# Reading a minibinder's interface with HPr

The target is HPr, a small bacterial phosphocarrier protein involved in sugar uptake. The site lies mainly on its helices and adjoining loops, with a hydrophobic patch beside a more polar edge.

Target sequence: MVEAKVILQNPTGLHARPASIFVTQAAKFKSDIFIVKDGKEVNAKSILNILAIGAKKGDEITLKIAGEDEKEALDTLVKLLEGLNE

Starting binder, 63 residues: DVLSKSELSSILLALTKMAVRKGYAEDPEAIRLIVQASDLINDEGDYEEAQKVMMEIYRLINQ

The two are predicted to dock like this:
Amino acid sequence: MVEAKVILQNPTGLHARPASIFVTQAAKFKSDIFIVKDGKEVNAKSILNILAIGAKKGDEITLKIAGEDEKEALDTLVKLLEGLNE
Amino acid sequence: DVLSKSELSSILLALTKMAVRKGYAEDPEAIRLIVQASDLINDEGDYEEAQKVMMEIYRLINQ
């Protein structure tokens, strides 16, 4: 298992469009992928669970990834989150 | 009454949490409506239509 902490920098955080982009990429990996915020862990391949987190600009989230492609998934998804513009 | 972007975003978050709690996390209609409401608020700025879609969300998850 690997994990990383990411502080959301984009204006809208994980609203529908950024969340959809994230889920689409996360679904390509075989690993189990979770987002943790405020002690709540949710399946990162489920868009409504991500939206229900309510993560906004400036919030810290933790990606937790476990599986055969966990390192590649972590690298890709951290870069995706850090590269969000909207 | 015209609600602000901030007010609509807060209400939509509450509806989303309620939908998940009630078992709609994988329901295609709930997903479509919630994503549509978010786009109307954040991308289109159509707050009147967003409110209509949010009423549909409420009806779906409570009936």
């Amino acid at each position: 298992m690997v994990e990383a902490k990411v502080i959301l920098q984009n204006p809208t955080g994980l609203h529908a469009r950024p969340a959809s982009i994230f889920v689409t990429q996360a679904a390509k990996f075989k690993s189990d992928i979770f987002i943790v915020k405020d002690g709540k862990e949710v399946n990162a391949k489920s868009i409504l669970n991500i939206l229900a987190i309510g993560a906004k600009k400036g919030d810290e989230i933790t990606l937790k990834i476990a599986g055969e492609d966990e390192k590649e998934a972590l690298d890709t998804l951290v870069k995706l989150l850090e590269g969000l513009n909207e | 009454d015209v609600l602000s972007k901030s007010e609509l975003s807060s209400i939509l978050l509450a509806l989303t949490k309620m939908a998940v709690r009630k078992g709609y996390a994988e329901d295609p209609e709930a997903i479509r409506l919630i994503v549509q409401a978010s786009d109307l608020i954040n991308d289109e700025g159509d707050y009147e239509e967003a409110q209509k879609v949010m009423m549909e969300i409420y009806r779906l998850i409570n009936q």

Every structure and effect described here is predicted, and none comes from a binding measurement.

On the binder's first helix, L13, T16, K17 and V20 cover target L48, N49, L51, A52 and G54. Binder E26, in the following loop, hydrogen-bonds to target S46. The second helix lays I31 and I34 against target L48, then brings S38, N42 and D43 to target A16, H15 and R17, respectively.

Each step is compared with the parent sequence, the best design so far, which changes only when a variant ranks better. Substitutions always refer to the binder.

## The hydrophobic patch and the binder's loop

Step 1, L13I/A30Q/I34A, is predicted to impair binding severely. In the parent sequence, L13 rests on target A52 and G54, while I34 meets target L48 and A30 grazes it. The variant cannot be placed reliably. Reshaping one hydrophobic side chain and shortening another may spoil the fit, but no single substitution can be blamed.

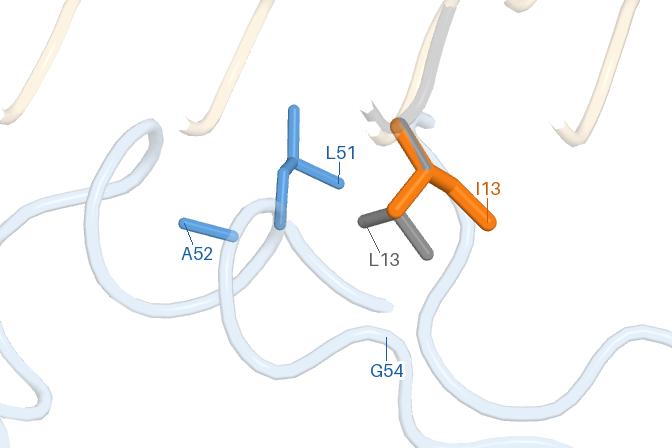
L13I laid onto the parent sequence's pose, with the old side chain gray, the new one orange and target L51, A52 and G54 blue. Throughout, dashed lines are the polar contacts of just the one model drawn; only those that persist from model to model count as bonds in the text.

Y24R, in step 2, ranks worse. Either side chain at this loop position only brushes target L48, so local contacts explain little. Elsewhere, binder V20 loses touch with target N49, and binder D43 is no longer near target E86.

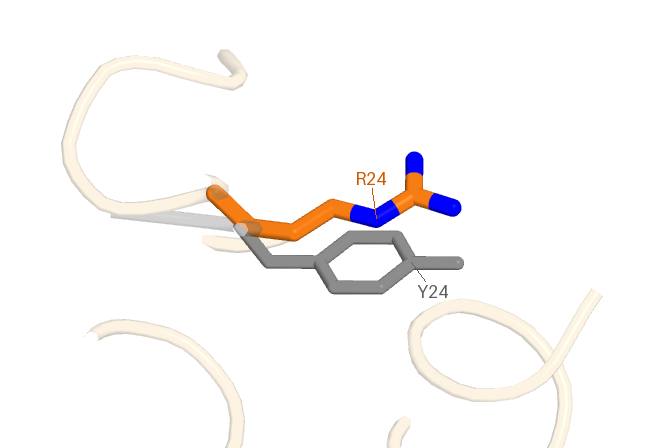
Y24R, with no target residue close enough to be drawn.

Step 3 combines L13P/I31L/D39L and ranks far worse. It alters L13 over target A52 and G54, I31 against target I47 and L48, and D39 at the fringe of target A16. No dependable binding arrangement emerges. Proline could disrupt the first helix, though its effect is not isolated.

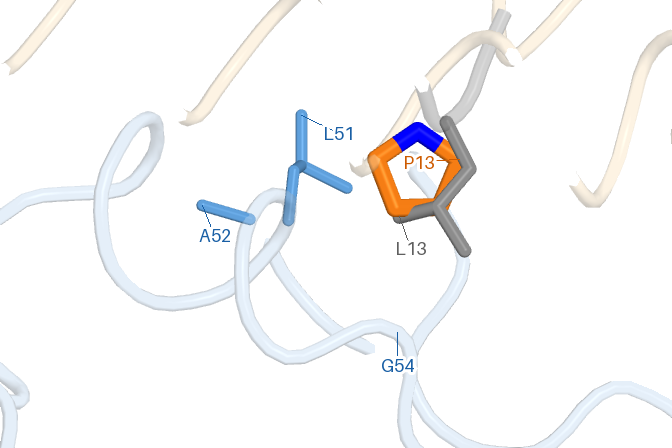
L13P with target L51, A52 and G54.

In step 4, I31F alone is predicted to diminish binding greatly. The isoleucine nestles against target I47 and L48, whereas the variant's placement is uncertain. A rigid aromatic ring is probably too bulky for this space.

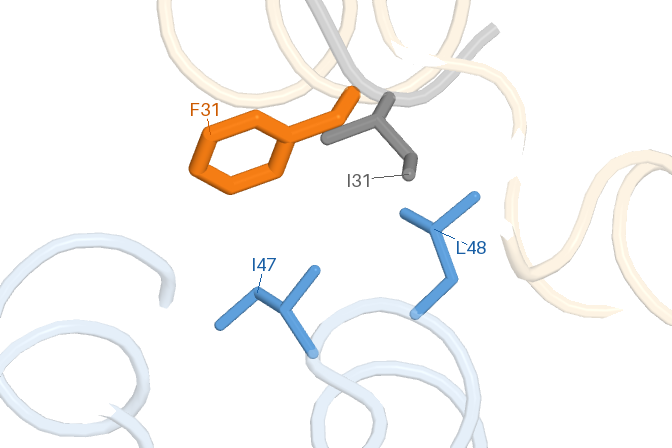
I31F with target I47 and L48.

Step 5, the charge reversal E26K, is predicted to be harmful. The loop glutamate hydrogen-bonds to target S46, and with lysine there is no trustworthy model of the complex. Lysine's side chain cannot accept a hydrogen bond from serine, which may account for the loss.

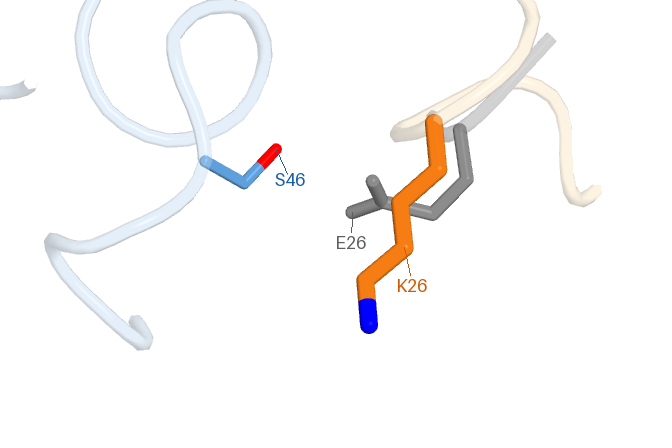
E26K with target S46.

## The second helix and the polar edge

I34L/S38Y/N42L ranks far worse in step 6. Beforehand, I34 contacts target L48, S38 hydrogen-bonds to the backbone of target A16, and N42 lies against target H15. Afterward, the binder has no well-defined position. Crowding or lost polar interactions could be responsible, but the substitutions cannot be separated.

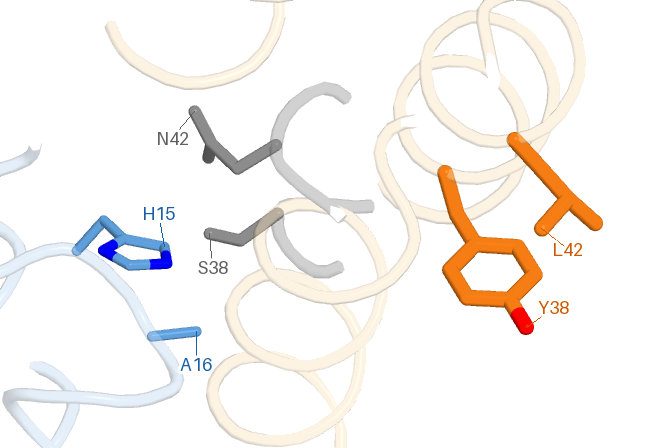
S38Y and N42L laid onto the parent sequence's pose, with target H15 and A16.

Step 7 makes V35S, which is predicted to be very harmful. Valine only skims target A16 and I47, yet the serine variant cannot be positioned with confidence. Such light contacts hardly explain so large an effect; serine may weaken the helix or its hydrophobic face.

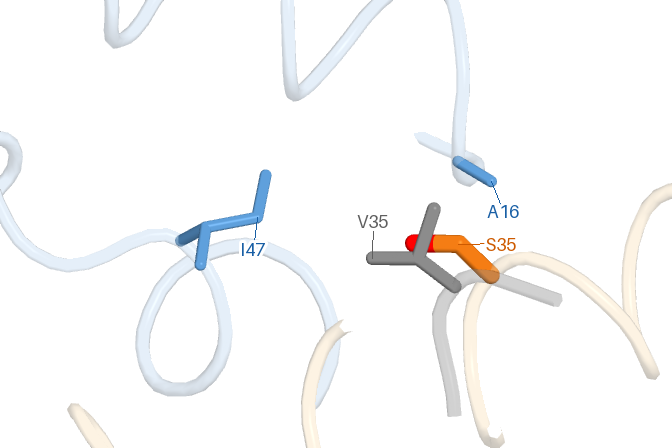
V35S with target A16 and I47.

Step 8 makes D43Y, which is predicted to improve binding. Aspartate forms a salt bridge with target R17 but sits near the similarly charged target E86. Tyrosine lies against target H15, R17 and E86 and hydrogen-bonds to H15 and E86, while binder D39 takes over the salt bridge. Relieving the repulsion while keeping a partner for the arginine plausibly explains the gain. D43Y joins the parent sequence.

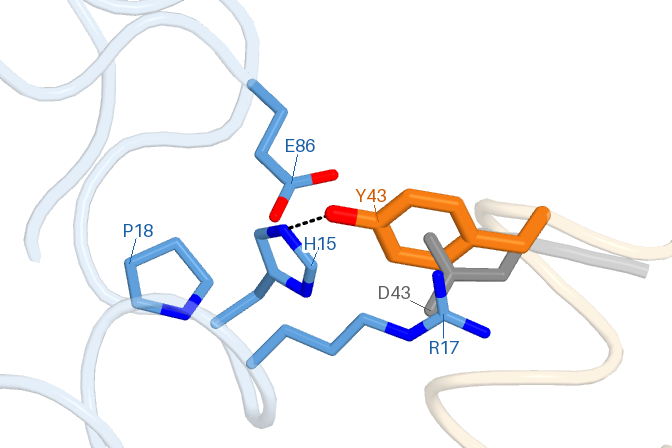
D43Y with target H15, R17, P18 and E86.

## Between target S46 and target H15

In step 9, A25F is predicted to impair binding sharply. The loop alanine sits just within reach of target S46, L48 and N49, and the phenylalanine variant yields no reliable complex. There is probably too little room here for a ring.

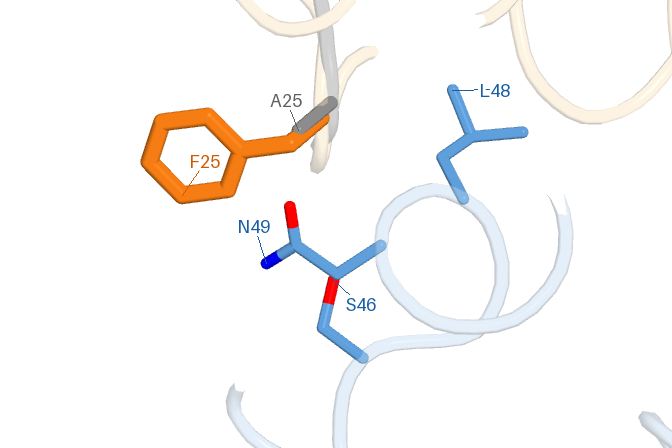
A25F with target S46, L48 and N49.

In step 10, S38D is predicted to boost binding greatly. Aspartate keeps serine's hydrogen bond to the target A16 backbone, adds one to target H15 and fits against both residues. Binder Y43 also gains a hydrogen bond and close contact with target T12, while easing away from target E86. A carboxylate likely suits this spot because the start of a target helix offers backbone NH groups beside the histidine. S38D is carried forward.

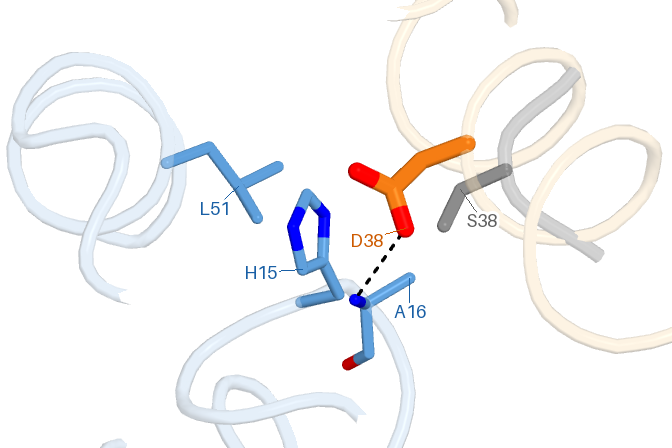
S38D with target H15, A16 and L51.

V35F, in step 11, ranks worse. Valine's glancing contacts with target A16, I47 and L51 give way to firmer ones with target A16, S20 and I47, and binder Y43 again leans on target E86. More contact need not help. Taken with the serine result, this suggests a preference for a compact hydrophobic side chain.

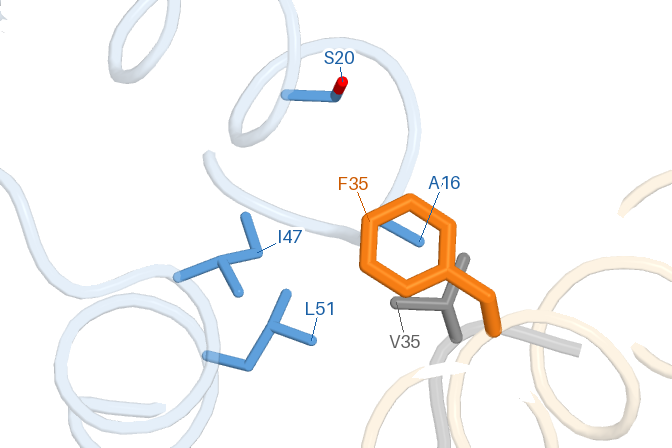
V35F with target A16, S20, I47 and L51.

Step 12, D39Y, is predicted to diminish binding. The ring lies against target A16 and R17 but gives up the salt bridge to that arginine, a likely cost. Binder E26 also loses its hydrogen bond to target S46, while binder V20 and D38 loosen against target N49 and A16, respectively.

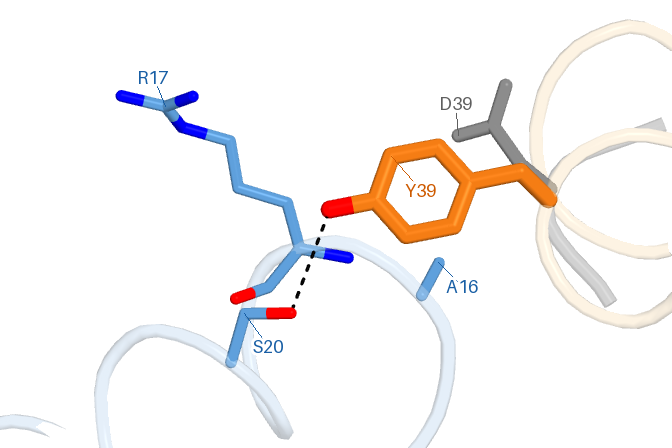
D39Y with target A16, R17 and S20.

N42Y is predicted to be harmless in step 13, ranking about the same, so N42 stays. Both side chains rest against target H15, but only asparagine hydrogen-bonds to it. That bond may be dispensable, or the ring may compensate.

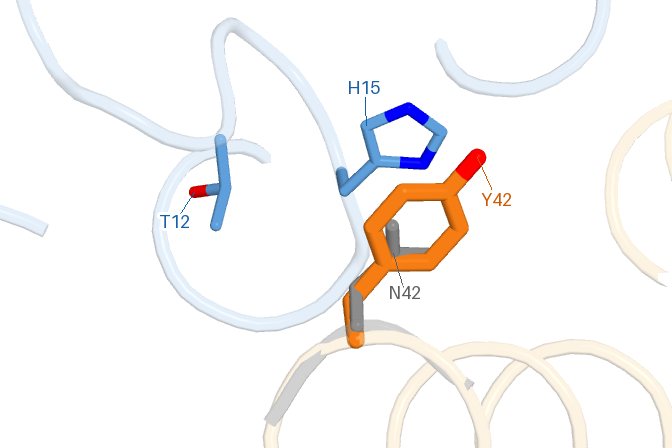
N42Y with target T12 and H15.

## Around target L48

Step 14, A25V, leaves the ranking essentially unchanged and is not kept. Like alanine, valine lightly brushes target S46, L48 and N49, although binder V20 loses its contact with N49. The position seems to tolerate modest growth, short of phenylalanine.

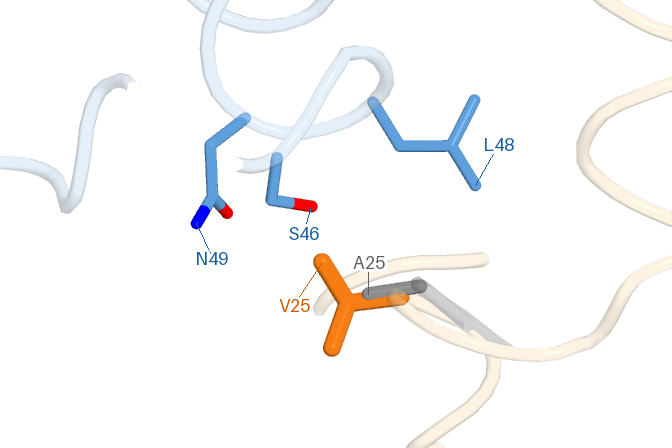
A25V with target S46, L48 and N49.

Step 15 makes I31L on its own, and it is predicted to impair binding. Isoleucine now contacts target L48; leucine reaches target I47 too, while binder V20 parts from target N49. That same loss was tolerated in step 14, so the contacts give no clear cause. Isoleucine's branching may simply fit better.

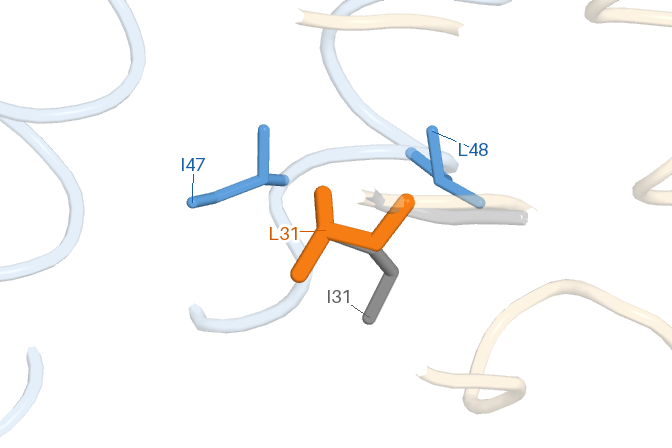
I31L with target I47 and L48.

## The flanks near target T12 and K40

With Y43Q in step 16, predicted binding stays about level, and the parent sequence keeps tyrosine. Glutamine retains contact with target R17 but loses the hydrogen bond and packing with target T12. This supports the idea that step 8 owed more to removing a negative charge than to adding a ring.

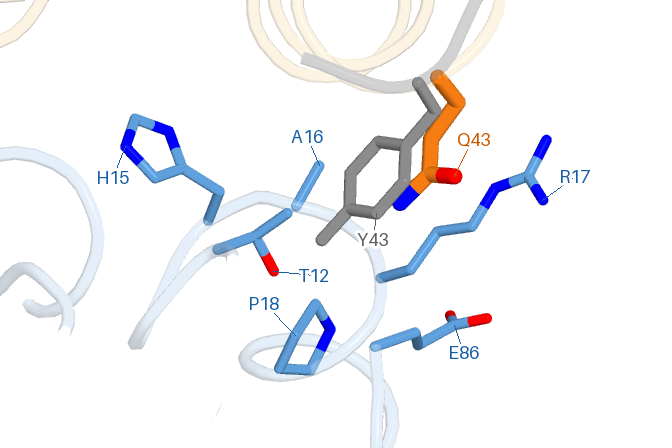
Y43Q with target T12, H15, R17 and E86.

Step 17, D38N, is predicted to be harmful. Asparagine still touches target A16 but no longer hydrogen-bonds to its backbone or to target H15. Binder D39 loses its salt bridge, and binder Y43 leaves target T12 for a hydrogen bond with target E86. Because aspartate and asparagine are similar in shape, the carboxylate itself appears to matter.

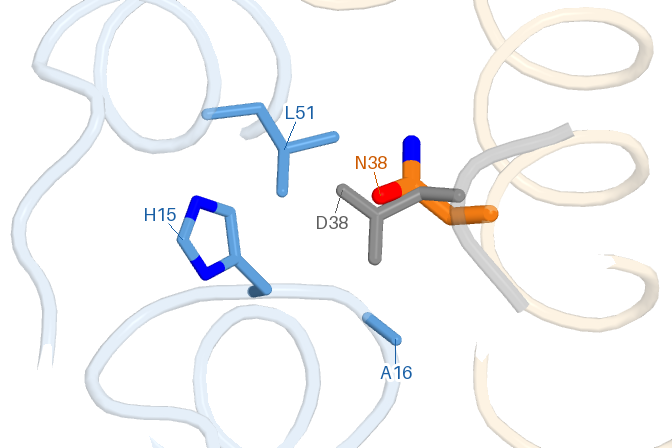
D38N with target H15, A16 and L51.

Step 18 combines S10A/K17R/Y43F and is predicted to be helpful. Binder position 10 makes no steady target contact before or after. Binder R17 keeps lysine's contact with target A52 and adds hydrogen bonds to the backbone of target A52 and I53, despite the positive target K40 nearby. Binder F43 gives up the hydrogen bond to target T12 but spreads across target T12, H15, A16, R17, P18 and E86, and binder V35 settles against target I47. Any of the substitutions could contribute, and all enter the parent sequence.

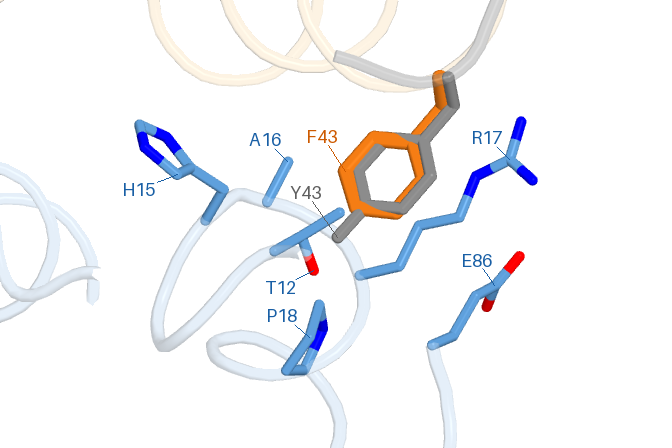
Y43F with target T12, H15, A16, R17, P18 and E86.

In step 19, R17W on the binder ranks far worse. Tryptophan removes the like-charge pairing, lies against target K40 and A52 and keeps the hydrogen bond to the A52 backbone, but loses the one to target I53. A flexible, positive donor may suit these backbone carbonyls better, though the contacts only partly explain so large a drop.

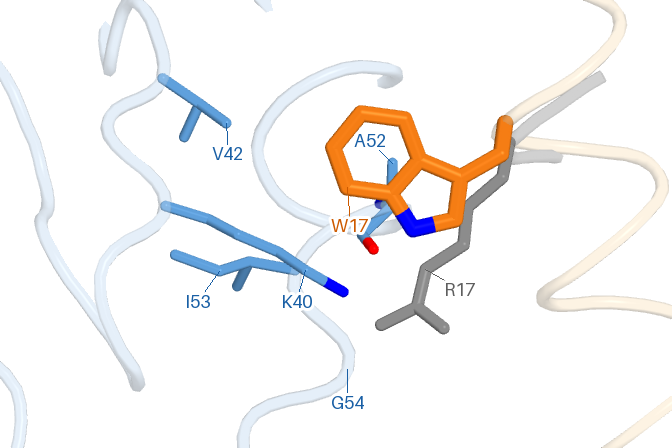
R17W with target K40, A52, I53 and G54.

## The interface as a whole

The best design is that of step 18, carrying S10A/K17R/S38D/D43F relative to the start. It ranks far better than the starting binder, and its interface is predicted with confidence.

Final sequence: DVLSKSELSAILLALTRMAVRKGYAEDPEAIRLIVQADDLINFEGDYEEAQKVMMEIYRLINQ

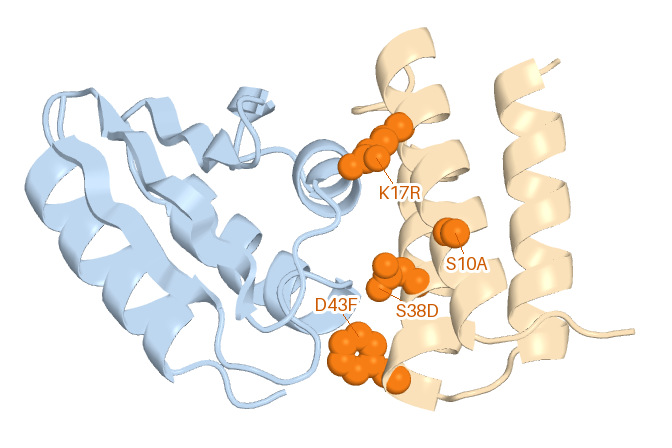
The final complex, with the target pale blue, the binder pale orange and side chains that differ from the start as orange spheres.

Over the target's hydrophobic patch, the predictions favor closely fitted aliphatic side chains, particularly binder I31 and V35. Binder L13, T16, V20 and I34 complete that surface, though none is varied alone. In the binder's loop, they favor keeping Y24, a small residue at 25 and glutamate at 26, facing target S46.

At the polar edge, the clearest predicted preference is aspartate at binder position 38, engaging target H15 and the A16 backbone. Binder D39 pairs with target R17, as does binder E44 in the final model. Binder position 43 does better uncharged, 42 accepts asparagine or tyrosine, and arginine at 17 supplies hydrogen bonds to the target backbone.

The predictions argue against aromatic bulk at binder positions 17, 25, 31, 35 and 39, against leucine at 31 or serine at 35, and against giving up the carboxylates at 26, 38 and 39.